Side-chain replacements in an antibody against a zinc ribbon protein

The target is a putative zinc ribbon domain-containing protein. The antibody's variable fragment meets it at a site formed by loops near the N-terminus, helices farther along the chain, and a loop between those helices.

Target sequence: MEEKYCQSCAMPMGDTDEMYGSNLDGTKNEDYCKYCYMEGTFTSDISMEKMIEVCVPHMVSANSAMNEDEARKMMKEFFPTLKRWKIG

Starting antibody: VH: QVQLVQSGAEVKKPGSSVKVSCKASGYTSLLYGYSWVRQAPGQGLEYLGYISLVILTANYNEKFKGRVTITADKSTSTAYMELSSLRSEDTAVYYCARSNLWEEDPYGEEVWGQGTMVTVSS VL: DVVMTQSPLSLPVTLGQPASISCRSSQSVVNSYGINLLNWFQQRPGQSPRRLIYKASTRASGVPDRFSGSGSGTDFTLKISRVEAEDVGVYYCMQGRKSPPTFGQGTKLEIK

Structure prediction before any mutation:
Amino acid sequence: MEEKYCQSCAMPMGDTDEMYGSNLDGTKNEDYCKYCYMEGTFTSDISMEKMIEVCVPHMVSANSAMNEDEARKMMKEFFPTLKRWKIG
Amino acid sequence: QVQLVQSGAEVKKPGSSVKVSCKASGYTSLLYGYSWVRQAPGQGLEYLGYISLVILTANYNEKFKGRVTITADKSTSTAYMELSSLRSEDTAVYYCARSNLWEEDPYGEEVWGQGTMVTVSS
Amino acid sequence: DVVMTQSPLSLPVTLGQPASISCRSSQSVVNSYGINLLNWFQQRPGQSPRRLIYKASTRASGVPDRFSGSGSGTDFTLKISRVEAEDVGVYYCMQGRKSPPTFGQGTKLEIK
Repeated sequence: MEEKYCQSCAMPMGDTDEMYGSNLDGTKNEDYCKYCYMEGTFTSDISMEKMIEVCVPHMVSANSAMNEDEARKMMKEFFPTLKRWKIG
Repeated sequence: QVQLVQSGAEVKKPGSSVKVSCKASGYTSLLYGYSWVRQAPGQGLEYLGYISLVILTANYNEKFKGRVTITADKSTSTAYMELSSLRSEDTAVYYCARSNLWEEDPYGEEVWGQGTMVTVSS
Repeated sequence: DVVMTQSPLSLPVTLGQPASISCRSSQSVVNSYGINLLNWFQQRPGQSPRRLIYKASTRASGVPDRFSGSGSGTDFTLKISRVEAEDVGVYYCMQGRKSPPTFGQGTKLEIK
């Protein structure tokens, strides 16, 4: 079984529909979580860099092995591979 | 549900290397990382390093830089720790731990492997 | 490295009585978001460590509410409101604010 994760903030979405965002027609969006994408649009018009800064405290709080700088470096390398942030 | 199973105990001579594996079973994810921590007999816990399965970038305790290598295989959800140039002071139980990448992860408590005893003796 | 100092190192406790363990860091473990990156672990005899508390005061899932954490900055406390037989083991604090993460020496809790 392969876990799905949000293509905007990398949050895992689980095996129920609770964390998934929604399309304009109300159906589940398979790519984005409910915090990032609702009713066919992103909930916030922010840069990737701002999204990374929003995510940092959530990562460092849960992961005792990774400090803020390490979290930023990881996300700066990872987030460009996500659908929302891809260039080209 | 999620379990971490480490490779078996090892007895090594000084100057050699050891490679310990840590395999997650039951739940496969790309959004977790593994920490390696050791505990010498009768002593406390000492951090070695961490690797994320997301980008496979390892961070090391500088004390062990140059002797420890931490890697992972995304396809098998397995992390590895290799310690080289072994000394008697490296005799310890070596633990892996899987950490949540996100505090809000509904699947994840931090989980520890059973430990791998590495004995270094001449 | 940030030095984590626990007291006491040995803690004999009567069943049903409270227990308290102190942890002091050589540097502040508060990050730029105001979060105390301080963890508490329990290691029962012959077992792997288990995380009890993170962010100084948040219980990990499945940890009984008789365990509580408090403190900020450099001074932290783990409390057990009523010690049970299963609480025997060694307790470690650990900071995640500065690389490398570092542990206290441990506090051995025993039933007297």

Structures and outcomes alike are computed, not measured, with each effect judged by comparing predicted interfaces. Numbering runs sequentially along each chain and follows no antibody scheme. Each variant is compared with the parent, the best design so far, which is initially the starting antibody.

Heavy-chain Asn59→Arg changes a CDR-H2 residue that rests against target Glu70. The variant is predicted to bind about as well as the parent and is not kept. Arginine also lies against Glu70, but the opposite charges apparently add little here.

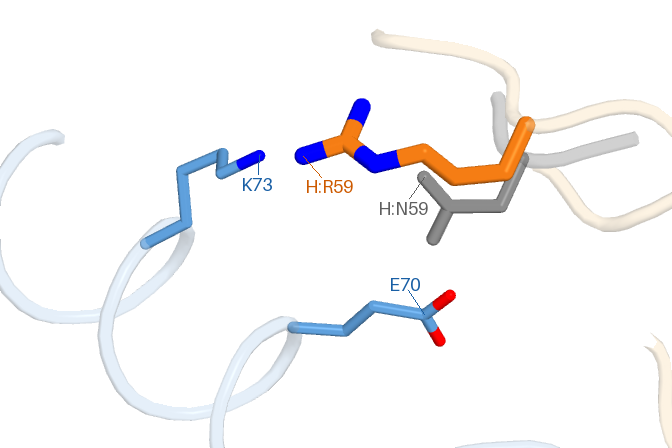
Heavy-chain Asn59→Arg, with the old side chain gray, the new one orange, and target Glu70 and Lys73 blue. Here and below, any dashes link polar atoms that lie close in one sampled model; the description keeps to bonds found in a majority of the models.

Light-chain Asn31→His alters a CDR-L1 contact with target Glu68. For this variant, predicted affinity holds steady, and the parent stays. Histidine keeps the contact and adds a hydrogen bond to Glu68. Meanwhile CDR-H3 trades contacts with target His58, Ala62 and Met74 for others with Pro12 and Tyr35, which may offset any gain.

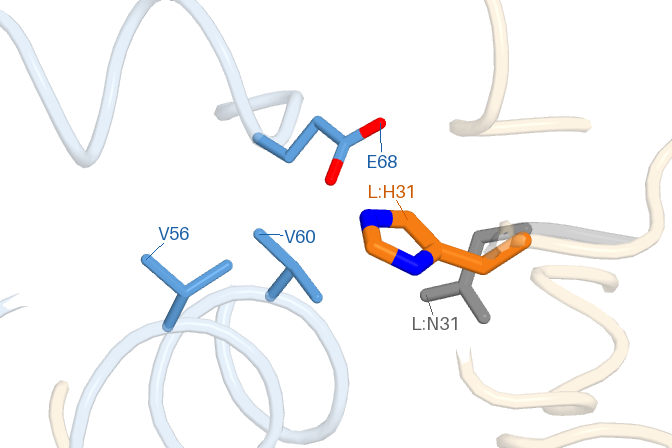
Light-chain Asn31→His beside target Val56, Val60 and Glu68.

Light-chain Gly96→Glu adds a side chain where CDR-L3 only grazes target Ser64 and Asn67. Modelled binding after this replacement is far weaker, so glycine stays. The variant has no reliable predicted position on the target. A plausible reason is that a charged side chain cannot fit so close to the target's loop.

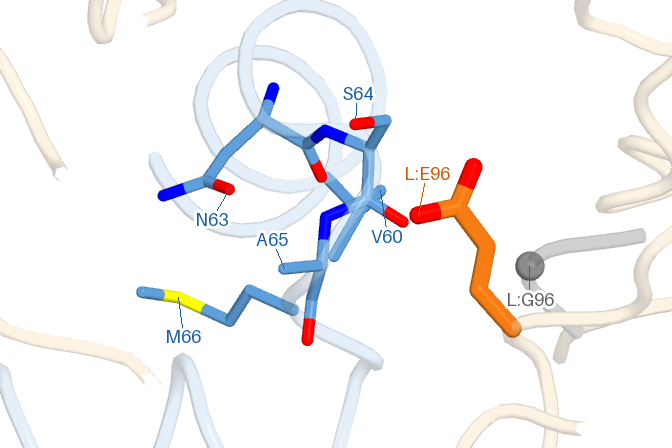
Light-chain Gly96→Glu with target Val60 and the loop from Asn63 to Met66.

Heavy-chain Val54→Ile, Glu103→Pro and Tyr107→Leu come together with light-chain Tyr33→Phe. In the parent, the CDR-H2 valine touches target Met74 and Phe78. In CDR-H3, the glutamate touches target Ala62, while the tyrosine touches Glu3 and hydrogen-bonds to Asp15. The CDR-L1 tyrosine bonds to target Glu53 and Arg72 and lies against Val56, Pro57 and Glu68.

The model reports essentially unaltered binding, and the set is dropped. Isoleucine keeps valine's partners, proline touches target His58 and Ala62, and leucine touches Glu3, Gly14 and Asp15. Phenylalanine retains only target Pro57. The lost hydroxyl bonds may be dispensable, or new backbone bonds from heavy-chain Thr28 to target Met1 and Glu3 may compensate.

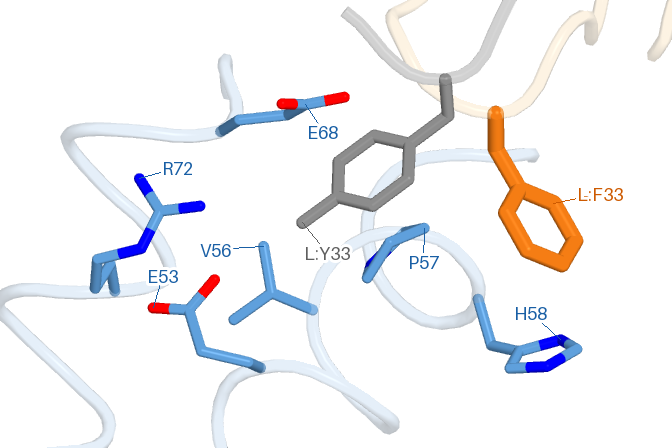
Light-chain Tyr33→Phe among target Glu53, Val56, Pro57, Glu68 and Arg72.

Light-chain Asn31→Arg revisits the position beside target Glu68. In sum, the prediction is a large setback, and asparagine remains. No dependable complex emerges, although arginine might seem to suit a nearby glutamate. Since asparagine and histidine both fit, its length or full positive charge may be the problem.

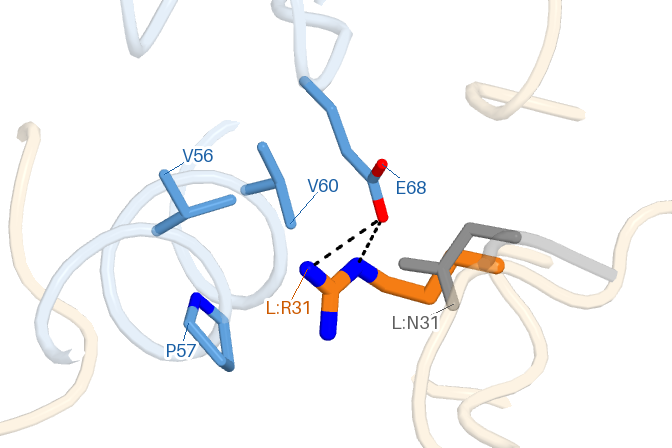
Light-chain Asn31→Arg near target Val56, Pro57, Val60 and Glu68.

Heavy-chain Asn100→Asp and Glu104→Asp are combined with light-chain Asn31→Pro and Pro101→Ser. The CDR-H3 asparagine brushes target Ala62 and Asn63, and the glutamate hydrogen-bonds to His58. The light-chain asparagine touches target Glu68, and the CDR-L3 proline skims Ser64 and Ala65. Together these replacements are expected to lower affinity sharply, and none is kept. The model cannot place the variant with confidence. Moving prolines in and out of loops could reshape them, but no single replacement can be blamed.

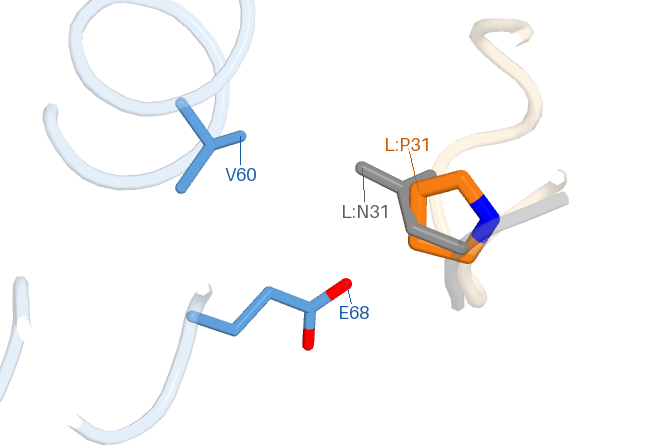
Light-chain Asn31→Pro with target Val60 and Glu68, the variant laid onto the parent's pose.

Heavy-chain Val54→Leu enlarges the CDR-H2 side chain facing target Met74 and Phe78. This variant binds about the same in the model, so valine stays. Leucine touches both residues, as isoleucine does, suggesting that this hydrophobic patch accepts several aliphatic shapes without rewarding extra bulk.

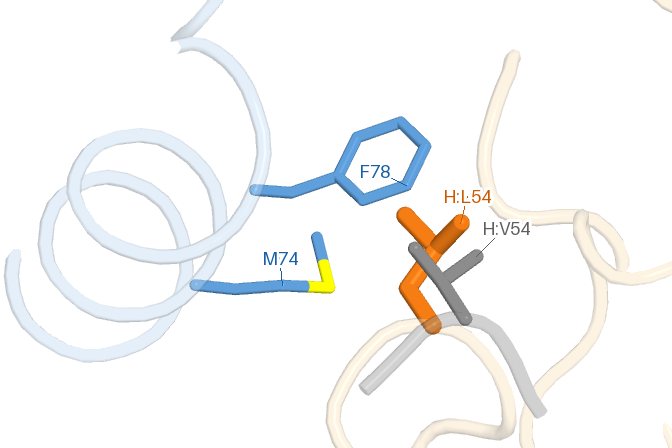
Heavy-chain Val54→Leu against target Met74 and Phe78.

Light-chain Tyr33→Lys replaces the ring that covers target Val56, Pro57 and Glu68 and bonds through its hydroxyl to Glu53 and Arg72. For this variant, predicted affinity declines, and tyrosine is retained. The modelled complex is too uncertain to supply contacts. Phenylalanine is tolerated here, albeit alongside other replacements, so a ring against target Pro57 may matter more than a charge aimed at the nearby glutamates.

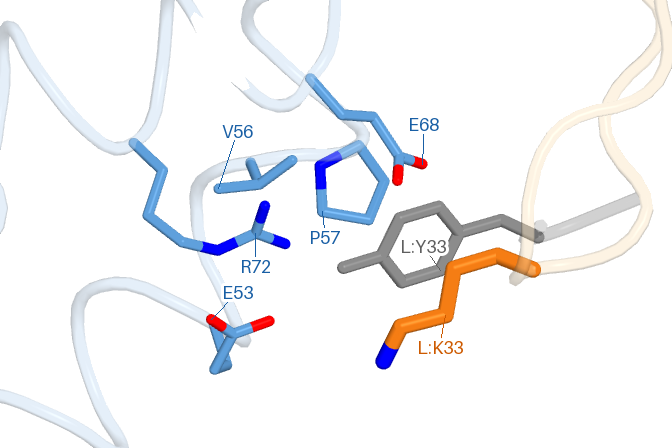
Light-chain Tyr33→Lys with target Glu53, Val56, Pro57, Glu68 and Arg72.

Heavy-chain Tyr27→Leu changes a CDR-H1 residue that leans on target Met1. Computed binding afterward is about the same, and the parent stands. Leucine also reaches Met1, so this contact at the tip of the target chain seems not to need a ring.

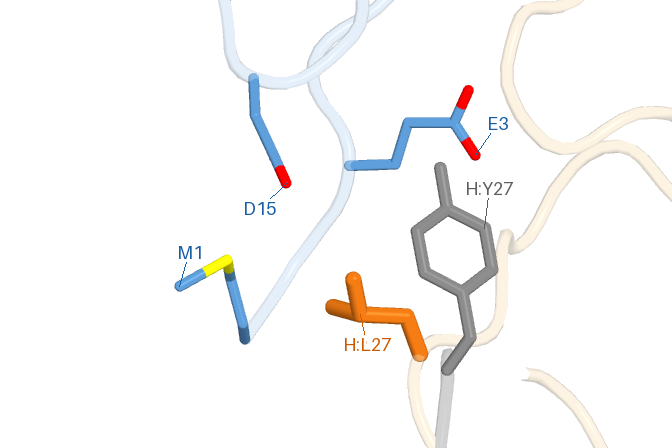
Heavy-chain Tyr27→Leu near target Met1, Glu3 and Asp15.

Heavy-chain Glu104→Leu puts a hydrophobic side chain where CDR-H3 hydrogen-bonds to target His58. The model shows little change in binding, and glutamate stays. Leucine makes no steady contact with the target, which implies that the original bond contributes little, perhaps because water competes for it.

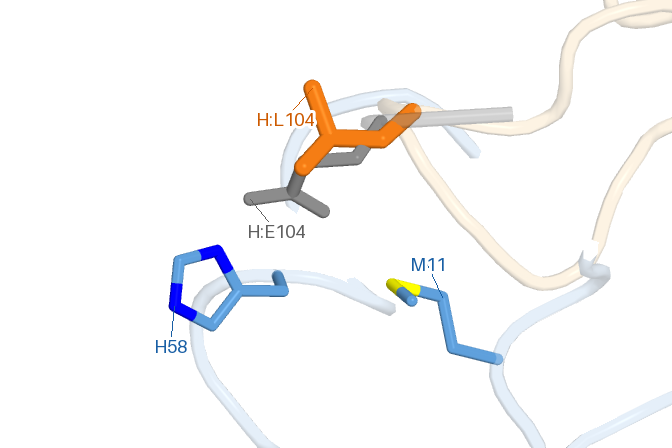
Heavy-chain Glu104→Leu beside target Met11 and His58.

Heavy-chain Tyr50→Arg and Asn59→Ser both lie in CDR-H2. The tyrosine hydrogen-bonds to target Asn63 and touches Ala65 and Met66, while the asparagine touches Glu70. The predicted result is a neutral change, and the pair is left behind. Arginine only skirts these residues, and serine scarcely reaches target Glu70. Contacts elsewhere may make up the difference: heavy-chain Thr28 forms backbone bonds with target Met1 and Glu3, and light-chain Asn39 meets target Ser64.

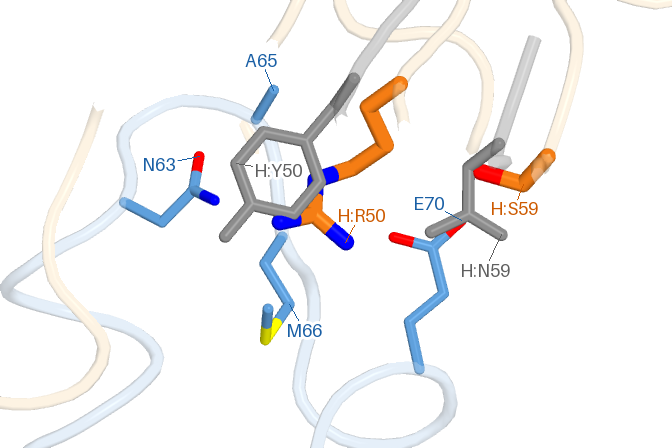
Heavy-chain Tyr50→Arg and Asn59→Ser with target Asn63, Ala65, Met66 and Glu70.

Heavy-chain Asn100→Ser, Trp102→Pro and Glu104→His, all in CDR-H3, accompany light-chain Asn31→Arg. The tryptophan nestles among target Ala10, Met11, Pro12, Cys55, His58 and Met59 and hydrogen-bonds to the Ala10 backbone. The heavy-chain asparagine grazes target Ala62 and Asn63, the glutamate bonds to His58, and the light-chain asparagine touches target Glu68.

This combination is expected to reduce affinity greatly and is discarded. No trustworthy arrangement of the complex is found. Removing the tryptophan is plausibly costly, but light-chain Asn31→Arg causes a large drop alone, so the variant cannot establish the tryptophan's worth.

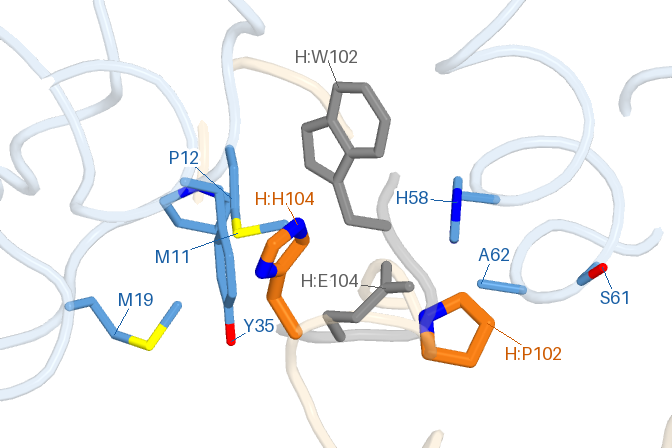
Heavy-chain Trp102→Pro and Glu104→His laid onto the parent's pose, near target Met11, Pro12, Tyr35 and His58.

Heavy-chain Ser99→Phe replaces a small CDR-H3 residue that hardly reaches target Asn63. The variant is predicted to bind far better and becomes the parent. The ring lies against target Asn63, Ala65 and Met66, probably filling space that serine leaves empty and shielding nonpolar surface from water. Nearby, heavy-chain Tyr50 moves its hydrogen bond from target Asn63 to Glu70, and the backbone of heavy-chain Asn100 now bonds to target Asn63.

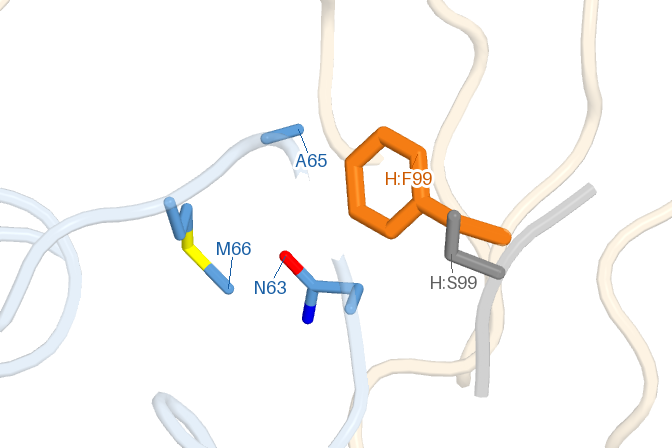
Heavy-chain Ser99→Phe beside target Asn63, Ala65 and Met66.

Heavy-chain Asn100→Ala is paired with light-chain Leu37→Arg. The asparagine makes that backbone bond to target Asn63, while the CDR-L1 leucine only brushes target Val60. For this variant, predicted affinity improves, and both replacements carry forward. Alanine has little contact with target Asn63, but arginine rests on Val60 and hydrogen-bonds to the backbones of Val60, Asn63 and Met66. Backbone carbonyl oxygens suit a long, positively charged donor, which could explain the gain, although neither replacement is tested alone.

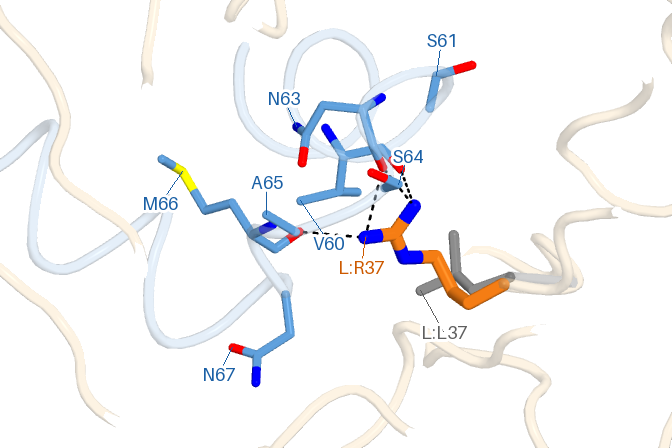
Light-chain Leu37→Arg with target Val60, Ser61 and the loop from Asn63 to Asn67.

Heavy-chain Ser52→Val joins light-chain Ile35→Val, Arg37→Lys and Met94→Tyr. The CDR-H2 serine skims target Met74. In CDR-L1, the isoleucine now touches target Ser61 and the arginine makes the bonds just described, while the CDR-L3 methionine touches target Ser64.

Modelled binding after these replacements is stronger, and all four enter the parent. Both valines make only faint contact. Lysine keeps the bonds to the backbones of target Val60 and Asn63, and tyrosine both touches Ser64 and bonds to its backbone. Heavy-chain Thr57 also gains a bond to target Glu77. The tyrosine's added hold on the loop is a plausible contributor, but the credit belongs to the set.

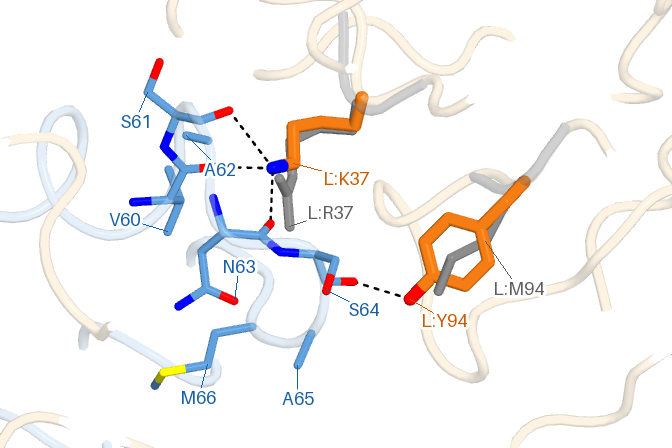
Light-chain Arg37→Lys and Met94→Tyr along target Val60 to Met66.

Heavy-chain Thr28→His changes a CDR-H1 residue in glancing contact with target Met1, Glu2 and Glu3. The model returns essentially unaltered binding, so threonine stays. Histidine forms backbone-to-backbone bonds with target Met1 and Glu3. Threonine makes these in some other variants too, so the new side chain probably adds little.

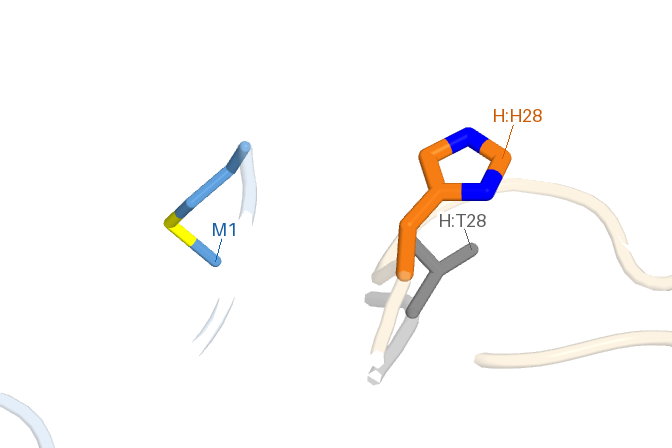
Heavy-chain Thr28→His beside target Met1.

The best design carries heavy-chain Ser52→Val, Ser99→Phe and Asn100→Ala with light-chain Ile35→Val, Leu37→Lys and Met94→Tyr. It is predicted to bind far better than the starting antibody, and its interface is modelled with confidence.

Final antibody: VH: QVQLVQSGAEVKKPGSSVKVSCKASGYTSLLYGYSWVRQAPGQGLEYLGYIVLVILTANYNEKFKGRVTITADKSTSTAYMELSSLRSEDTAVYYCARFALWEEDPYGEEVWGQGTMVTVSS VL: DVVMTQSPLSLPVTLGQPASISCRSSQSVVNSYGVNKLNWFQQRPGQSPRRLIYKASTRASGVPDRFSGSGSGTDFTLKISRVEAEDVGVYYCYQGRKSPPTFGQGTKLEIK

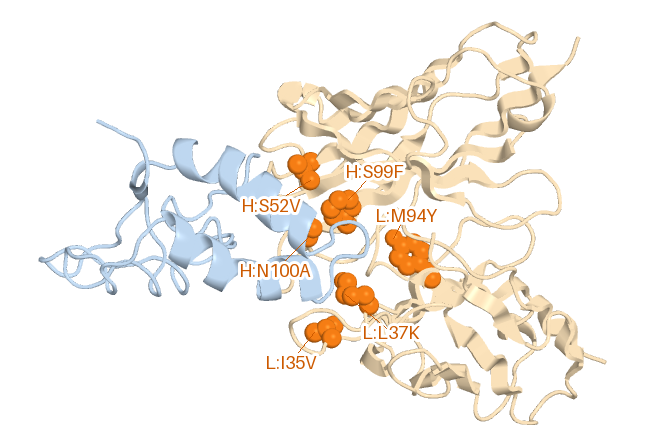
The whole final complex, with the target pale blue, the antibody pale orange, and side chains that differ from the start as orange spheres.

The predictions favor a binder that closely surrounds the target's stretch from Val60 to Met66. The clearest preference is for a large hydrophobic ring at heavy-chain position 99. With less certainty, because they arrive in combinations, the predictions also favor lysine or arginine at light-chain position 37 and tyrosine at light-chain position 94, each donating hydrogen bonds to the target's backbone.

Around that center, the favored design keeps heavy-chain Trp102 between the target's N-terminal loop and helix, aliphatic residues at heavy-chain positions 54 and 55 by target Met74 and Phe78, and a ring at light-chain position 33 against target Pro57. The replacements tried at heavy-chain positions 27, 28 and 59 make little predicted difference, as does leucine at heavy-chain position 104.

The predictions disfavor glutamate in place of light-chain Gly96, arginine at light-chain position 31 and lysine at light-chain position 33. Placing a positive charge near a target glutamate brings no predicted gain in these variants. What the models favor is filling the space beside the target's loop and offering donors to its backbone.